Design review of a nanobody against phosphocarrier protein HPr

The target was HPr from Bacillota, the small phosphocarrier protein of the bacterial sugar phosphotransferase system. Its site was a largely hydrophobic surface formed by helices and an adjoining loop, and the binder was a 123-residue nanobody. Nothing was tested in the laboratory, so all structures and effects on binding were a model's predictions.

Target sequence: MVEEKVIIVNDEGLHARPAARYLQEAIKYQCDITLIKDNVEYDGKSILSILSMGAFKGSEITIRCNGDDEKAALENLKDFIENELH

Starting nanobody: EVQLVESGGGLVKPGGSLRLSCAASGFTISRAVGAWFRQAPGKEREFVSAIDPDDDTKYARSVKGRFTISRDNAKNSLYLQMNSLRAEDTAVYYCAAFIYDYEDDELIYEFYWGQGTLVTVSS

Predicted structure:
């Protein structure tokens, strides 16, 4: 299990098109992905969970990955979120 | 083309009820994740509730047990029934939709906001 903190940098946050782009990347990995905001855990592969999190620009979240591909998932998703959800 | 139009906001006393409506056009609400967000003056927009095509729902902790999200597929509309309203529920309420589909072996996602409807809970 690995985890890291990241700051949402894009203007739209983790909703609208960025939420869609994030989800597209997250579902490629087999590991469990948990997003943590304000000490609340959200399923990082569930659109309902992501929307309910309400992560906007400037929000600090923790990405937790647990499984066989956990390190690759964490590295890619952290980079994705930090560099405008390309 | 895609539009979400909220209605049903207004002034209500604490303990009262309101039902918000959101008319969707340009897409089929039953195939989307429908959601409500709200923004109080000087605060960030926050999640209120969402419903997906399988009728699974989520609620913010602050509204759970008081608010009910629903959908009428025949009217292509999303609803939020708000009961036991409190002063802290005063906000502009936004309808939102997360629309997704496959197009040429690729998931395509779009997210849309409505214009908002004001709910004021005050004596």

Numbering runs sequentially along each chain, with no antibody scheme applied, and target residues are marked HPr. At the start, CDR3 laid F98 against HPr A19, A20 and I47, Y109 against HPr A20 and L23, and F111 against HPr A16. D52 and K58 in CDR2 met HPr L48, while framework F47 covered HPr L51 and S52. Each candidate was made from the incumbent, the best design up to that point.

The first candidate carried K58M, replacing the lysine that rested on HPr L48. The predicted binding call was no change, and the starting design stayed the incumbent. Methionine kept that contact and also reached HPr S52, which suggested that lysine's hydrocarbon stem mattered more than its charge.

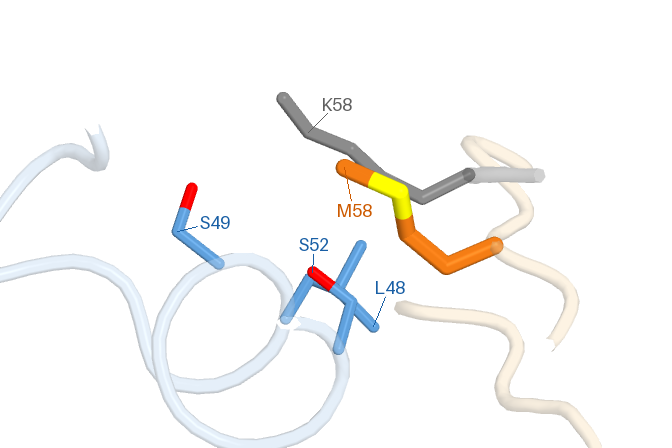
K58M beside HPr L48, S49 and S52, with the old side chain gray, the new one orange and target residues blue. The close-ups each come from a single predicted structure, whose polar contacts are dashed; the text counts only contacts that most of the models share.

V33W+F111P changed a CDR1 valine that grazed HPr I47, L48 and L51, along with the phenylalanine on HPr A16. The pair was predicted to be highly detrimental to binding and was dropped. No reliable pose emerged. Tryptophan may have crowded the interface, or proline may have bent CDR3 while removing an aromatic contact.

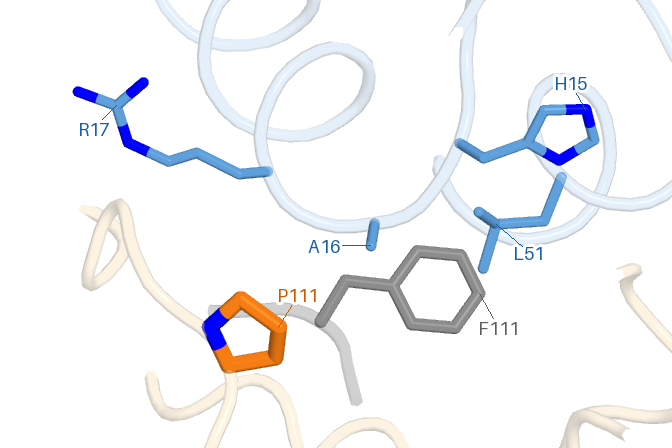
F111P with HPr H15, A16, R17 and L51.

L107Q replaced a CDR3 leucine in light contact with HPr Q24 and I27. With it in place, modelled binding was about the same as for the incumbent, so leucine stayed. The glutamine lay against HPr I27 and made a backbone hydrogen bond to HPr Q24, but these closer contacts brought no evident benefit.

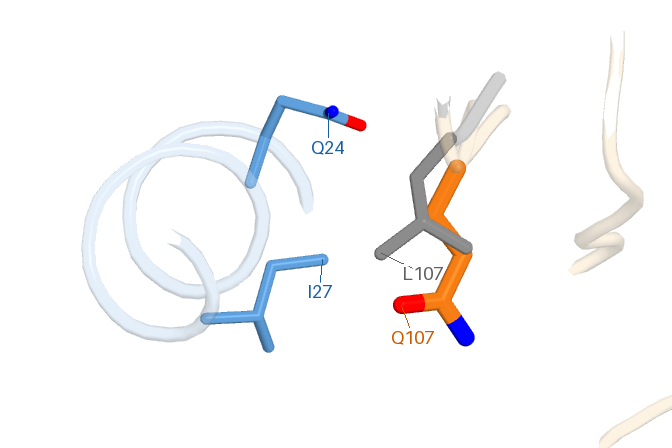
L107Q with HPr Q24 and I27, the old binder overlaid on the new pose.

D52I+Y109F altered the aspartate on HPr L48 and the tyrosine on HPr A20 and L23. In the prediction this seemed to hurt binding, and it was not kept. The nanobody could not be placed with confidence. Exchanging a charged side chain for a branched hydrocarbon was a bigger chemical step than removing a hydroxyl, but the two effects were not separated.

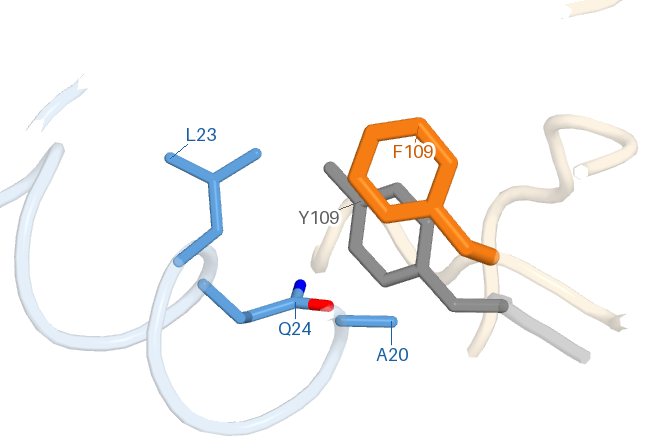
Y109F with HPr A20, L23 and Q24.

D56R reversed the charge of a CDR2 residue that only brushed HPr L48. The model estimated that binding did not change, and the incumbent stood. Arginine made similarly slight contact, so charge at this edge probably counted for little.

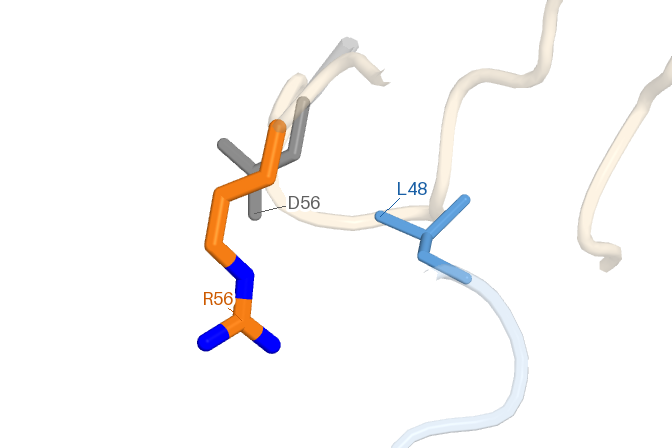
D56R near HPr L48.

F98Y+F111L changed two CDR3 phenylalanines, the first on HPr A19, A20 and I47 and the second on HPr A16. The computed call was no change in binding, and neither was retained. Y98 hydrogen-bonded to the backbone of HPr A16 and lay against HPr A20, I47 and L51, while L111 met HPr A16 and R17. Binder F37 gained contact with HPr A16, and Y109 lost HPr A20. These gains and losses may have offset each other.

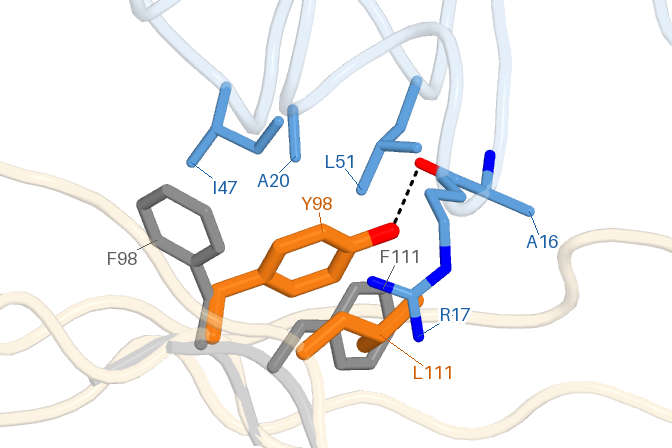
F98Y+F111L with HPr A16, R17, A20, I47 and L51, the old binder overlaid on the new pose.

D56L put a hydrophobic side chain in place of the aspartate at the fringe of HPr L48. It was predicted to be neutral for binding and was set aside. Leucine hardly reached HPr L48 either, and Y109 lost its contact with HPr L23. Position 56 appeared too peripheral for added hydrophobicity to help.

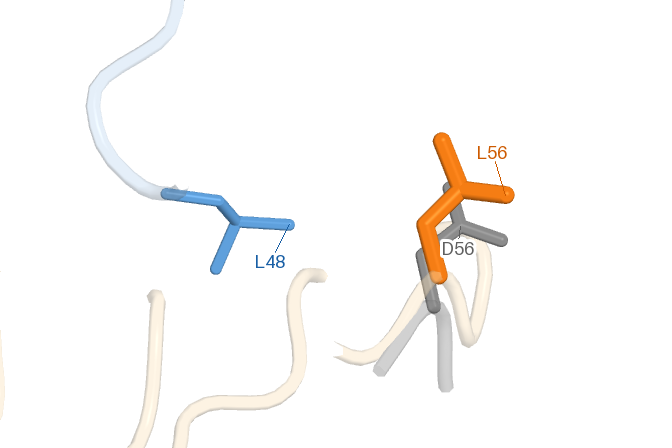
D56L near HPr L48.

Y109G removed the side chain that covered HPr A20 and L23. With glycine there, computed binding about matched that of the incumbent, which remained. G109 had no consistent target contact, but L107 now met HPr L23. Either the tyrosine ring contributed little overall or the nearby leucine made up for it.

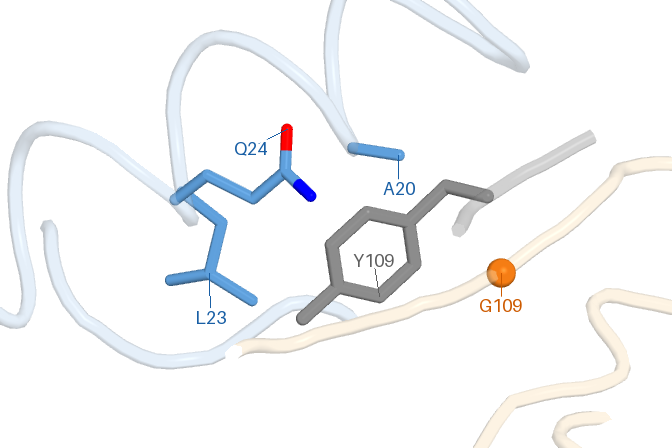
Y109G with HPr A20, L23 and Q24.

V33M+Y109W enlarged both the valine near HPr I47, L48 and L51 and the tyrosine on HPr A20 and L23. The combination seemed to hurt predicted binding badly and was rejected. There was no dependable pose to inspect. Excess bulk was a plausible cause at either position.

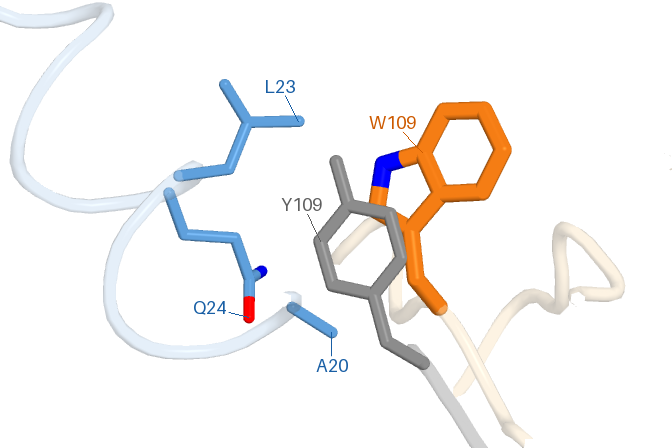
Y109W with HPr A20, L23 and Q24.

Y109V exchanged the same tyrosine on HPr A20 and L23 for a short, branched side chain. The model estimated that it greatly boosted binding, and this candidate became the incumbent. Valine kept both contacts and added a backbone hydrogen bond to HPr Q24, while Y100 came to rest on HPr L23. A compact hydrophobic residue probably let the loop settle against the helix while still supplying the packing that glycine lacked.

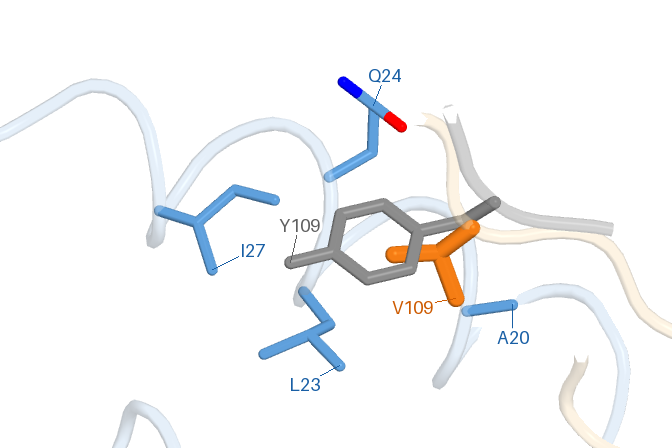
Y109V with HPr A20, L23, Q24 and I27, the old binder overlaid on the new pose.

D101T, made on the design now carrying V109, changed a CDR3 aspartate with no persistent target contact. The predicted call for binding was no change, so aspartate stayed. Threonine did not engage HPr either, as suited a position outside the interface.

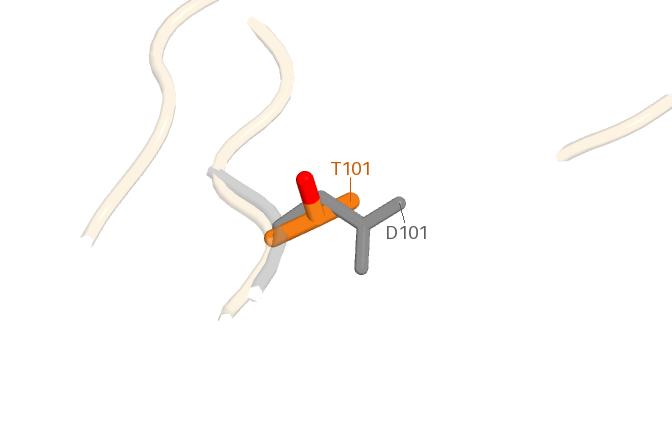
D101T, with no target residue close enough to be drawn.

K58M was then tried on this incumbent, where the lysine touched both HPr L48 and S52. The model rated it as likely neutral for binding, and it was not adopted. Methionine held the same contacts, again suggesting that a flexible, unbranched chain sufficed with or without a charge.

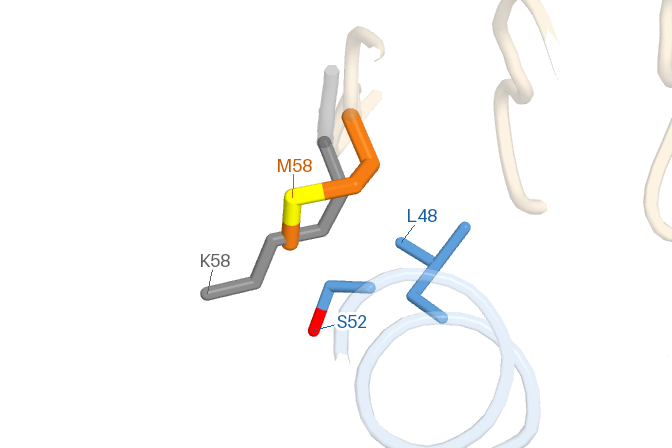
K58M with HPr L48 and S52.

K58W+I108Y put aromatic rings in place of that lysine on HPr L48 and S52 and of a CDR3 isoleucine that skimmed HPr Q24. With both in place, predicted binding was far weaker, and the pair was discarded. W58 kept the lysine's contacts and added a hydrogen bond to HPr S52, while Y108 remained marginal to HPr Q24. The contacts did not explain the loss.

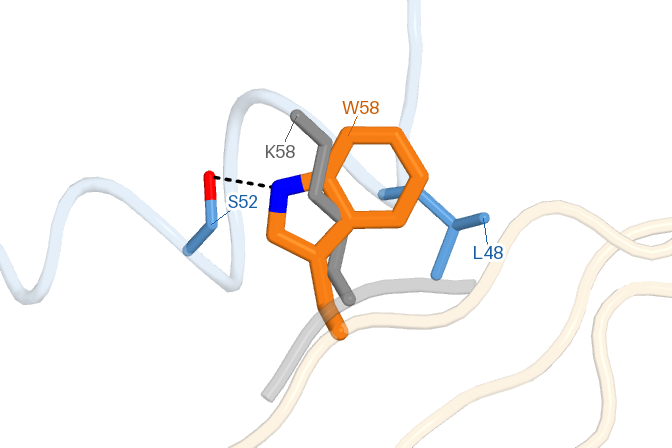
K58W with HPr L48 and S52.

D52F+V109T replaced the aspartate on HPr L48 and the valine that touched HPr A20 and L23 and hydrogen-bonded to HPr Q24. This seemed very damaging to modelled binding and was not carried forward. No trustworthy pose was found. A ring may not have fitted at 52, or threonine's hydroxyl may have been poorly suited to the hydrophobic patch under 109.

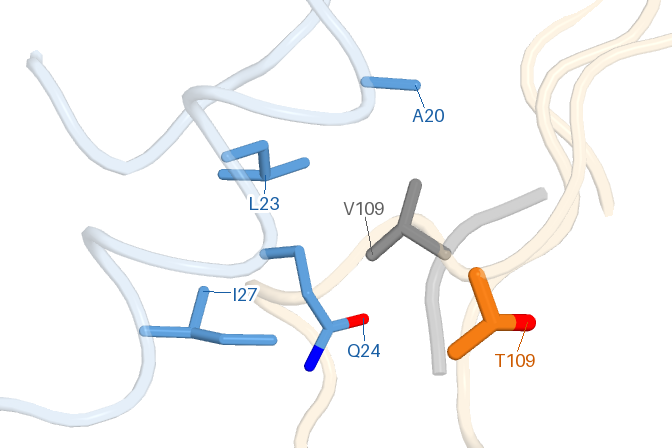
V109T with HPr A20, L23, Q24 and I27, the variant overlaid on the earlier pose.

D52M changed only the aspartate against HPr L48. The model estimated that it sharply diminished binding, so D52 was kept. The binding geometry was again uncertain, but this time the loss belonged to a single replacement. Every candidate with a hydrophobic residue at 52 had fared worse, despite the target leucine next to it. Aspartate's short, polar side chain may have supported the shape of CDR2.

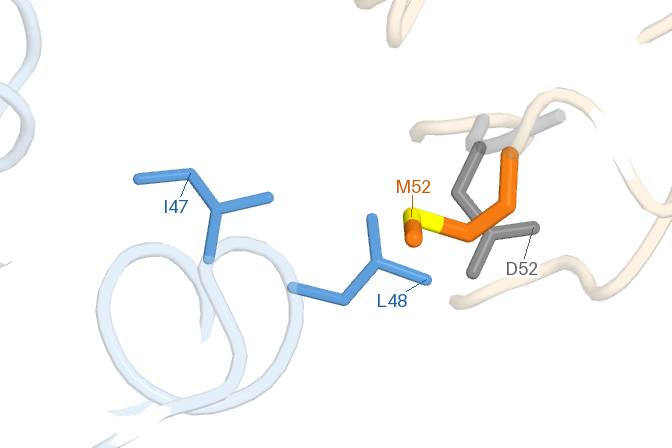
D52M with HPr I47 and L48.

V33Y+A50M enlarged the valine, which in this incumbent rested on HPr I47, and a CDR2 alanine just within reach of HPr L48 and L51. The computed binding call was a large loss, and the incumbent stood. The model gave no convincing placement. Both small residues faced the same hydrophobic stretch of HPr, which may have left no room for larger ones.

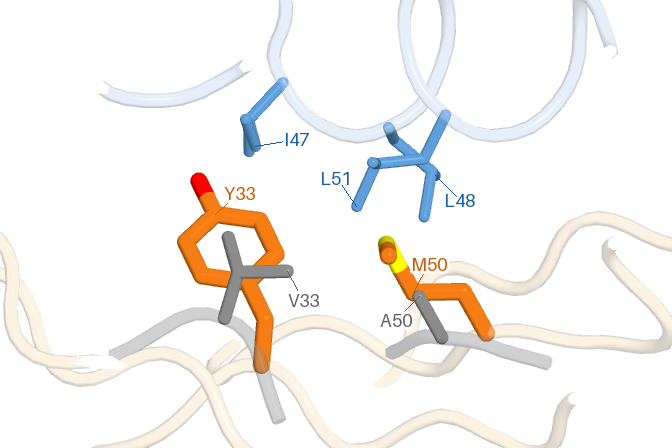
V33Y+A50M with HPr I47, L48 and L51.

I108M+V109F changed the isoleucine at the edge of HPr Q24 and the valine that sat on HPr A20 and L23 with a backbone hydrogen bond to HPr Q24. Relative to the incumbent, the pair was predicted to be detrimental to binding, and it was dropped. M108 stayed peripheral. F109 spread across HPr A20, L23, Q24 and I27 but lacked the hydrogen bond. F98 gained HPr L23 while losing HPr A16 and L51, and Y100 lost HPr L23. The ring may have displaced the rest of CDR3, although a contribution from M108 could not be excluded.

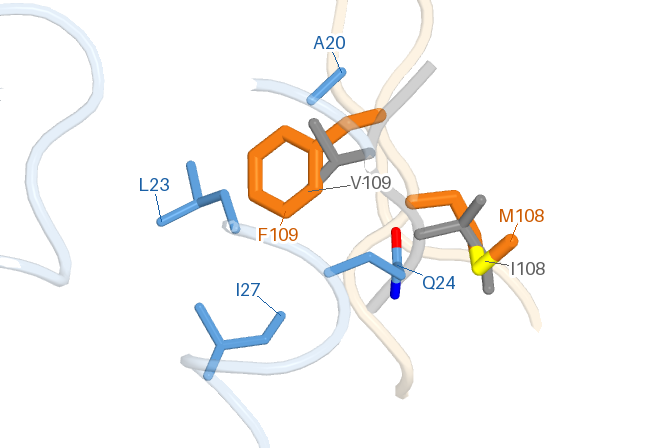
I108M+V109F with HPr A20, L23, Q24 and I27.

V33T+T57I replaced the valine on HPr I47 and a CDR2 threonine in glancing contact with HPr L48. With the pair in place, predicted binding was stronger, and this candidate became the incumbent. T33 still rested on HPr I47, and I57 still only grazed HPr L48. Y100 no longer packed against HPr L23, and L107 lost a backbone hydrogen bond to HPr Q24, so the contacts did not account for the gain. Threonine preserved valine's size, unlike the other replacements at 33, but neither half of the pair could be credited alone.

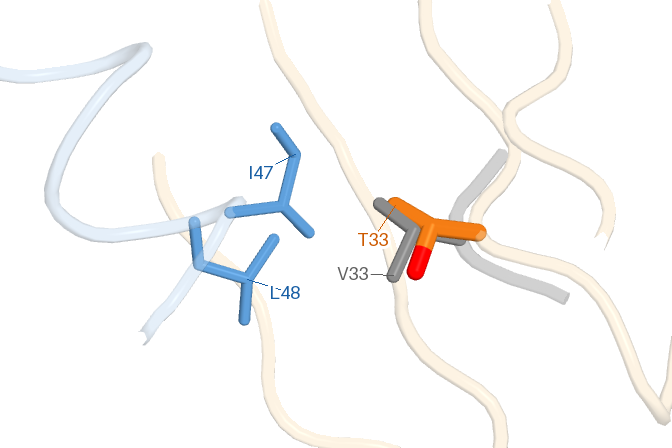
V33T with HPr I47 and L48.

F98Y+Y100I altered the phenylalanine on HPr A16, A20, I47 and L51 and a tyrosine lightly touching HPr L23 and I47. It seemed not to matter for predicted binding and was not kept. Y98 retained those contacts, added HPr A19 and again hydrogen-bonded to the backbone of HPr A16. I100 only brushed HPr L23, and L107 regained its backbone hydrogen bond to HPr Q24. The new bonds may merely have repaid the cost of taking polar groups out of water.

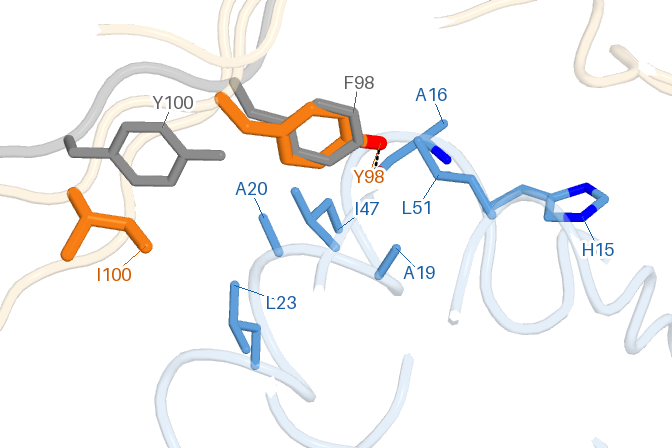
F98Y+Y100I with HPr H15, A16, A19, A20, L23, I47 and L51.

The best design overall was V33T+T57I+Y109V. It was predicted to bind far better than the starting nanobody, with moderate confidence in the modelled interface.

Final nanobody: EVQLVESGGGLVKPGGSLRLSCAASGFTISRATGAWFRQAPGKEREFVSAIDPDDDIKYARSVKGRFTISRDNAKNSLYLQMNSLRAEDTAVYYCAAFIYDYEDDELIVEFYWGQGTLVTVSS

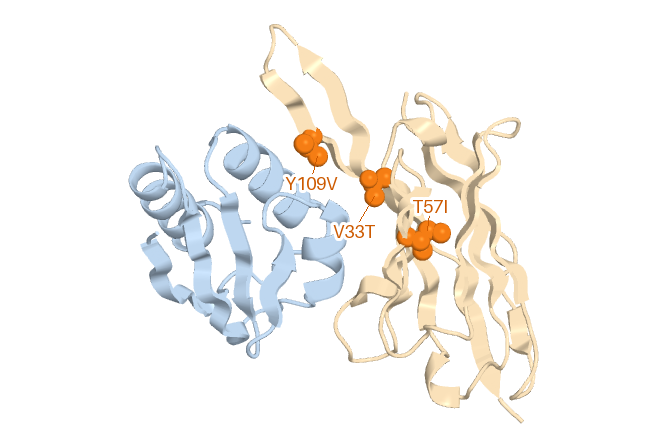
The final complex, with HPr pale blue, the nanobody pale orange and the side chains that differ from the start as orange spheres.

The predictions favored a binder that covered HPr's hydrophobic helices with closely fitting side chains. An aromatic residue at 98 bridged HPr A16, A20, I47 and L51, with tyrosine tolerated in both pairings tried. F111 lay on HPr A16 and R17, framework W113 on HPr A16, F47 on HPr L51 and L107 on HPr I27. The clearest gain came from a compact hydrophobic residue at 109, where valine met HPr A20, L23 and Q24 and allowed a backbone hydrogen bond to the last of these. Around HPr I47, L48 and S52, the predictions favored aspartate at 52, a flexible lysine or methionine at 58, and a small residue at 33, best as threonine paired with isoleucine at 57. The replacements tried at 56 and 101 made little difference.

The predictions argued against hydrophobic replacements at 52. They also disfavored added bulk at 33, 50 and 58 and a return to a ring at 109, though that evidence came only from paired replacements. Extra contacts or hydrogen bonds alone were a poor guide to predicted binding, which appeared to depend more on side chains sized to let the loops sit against the target.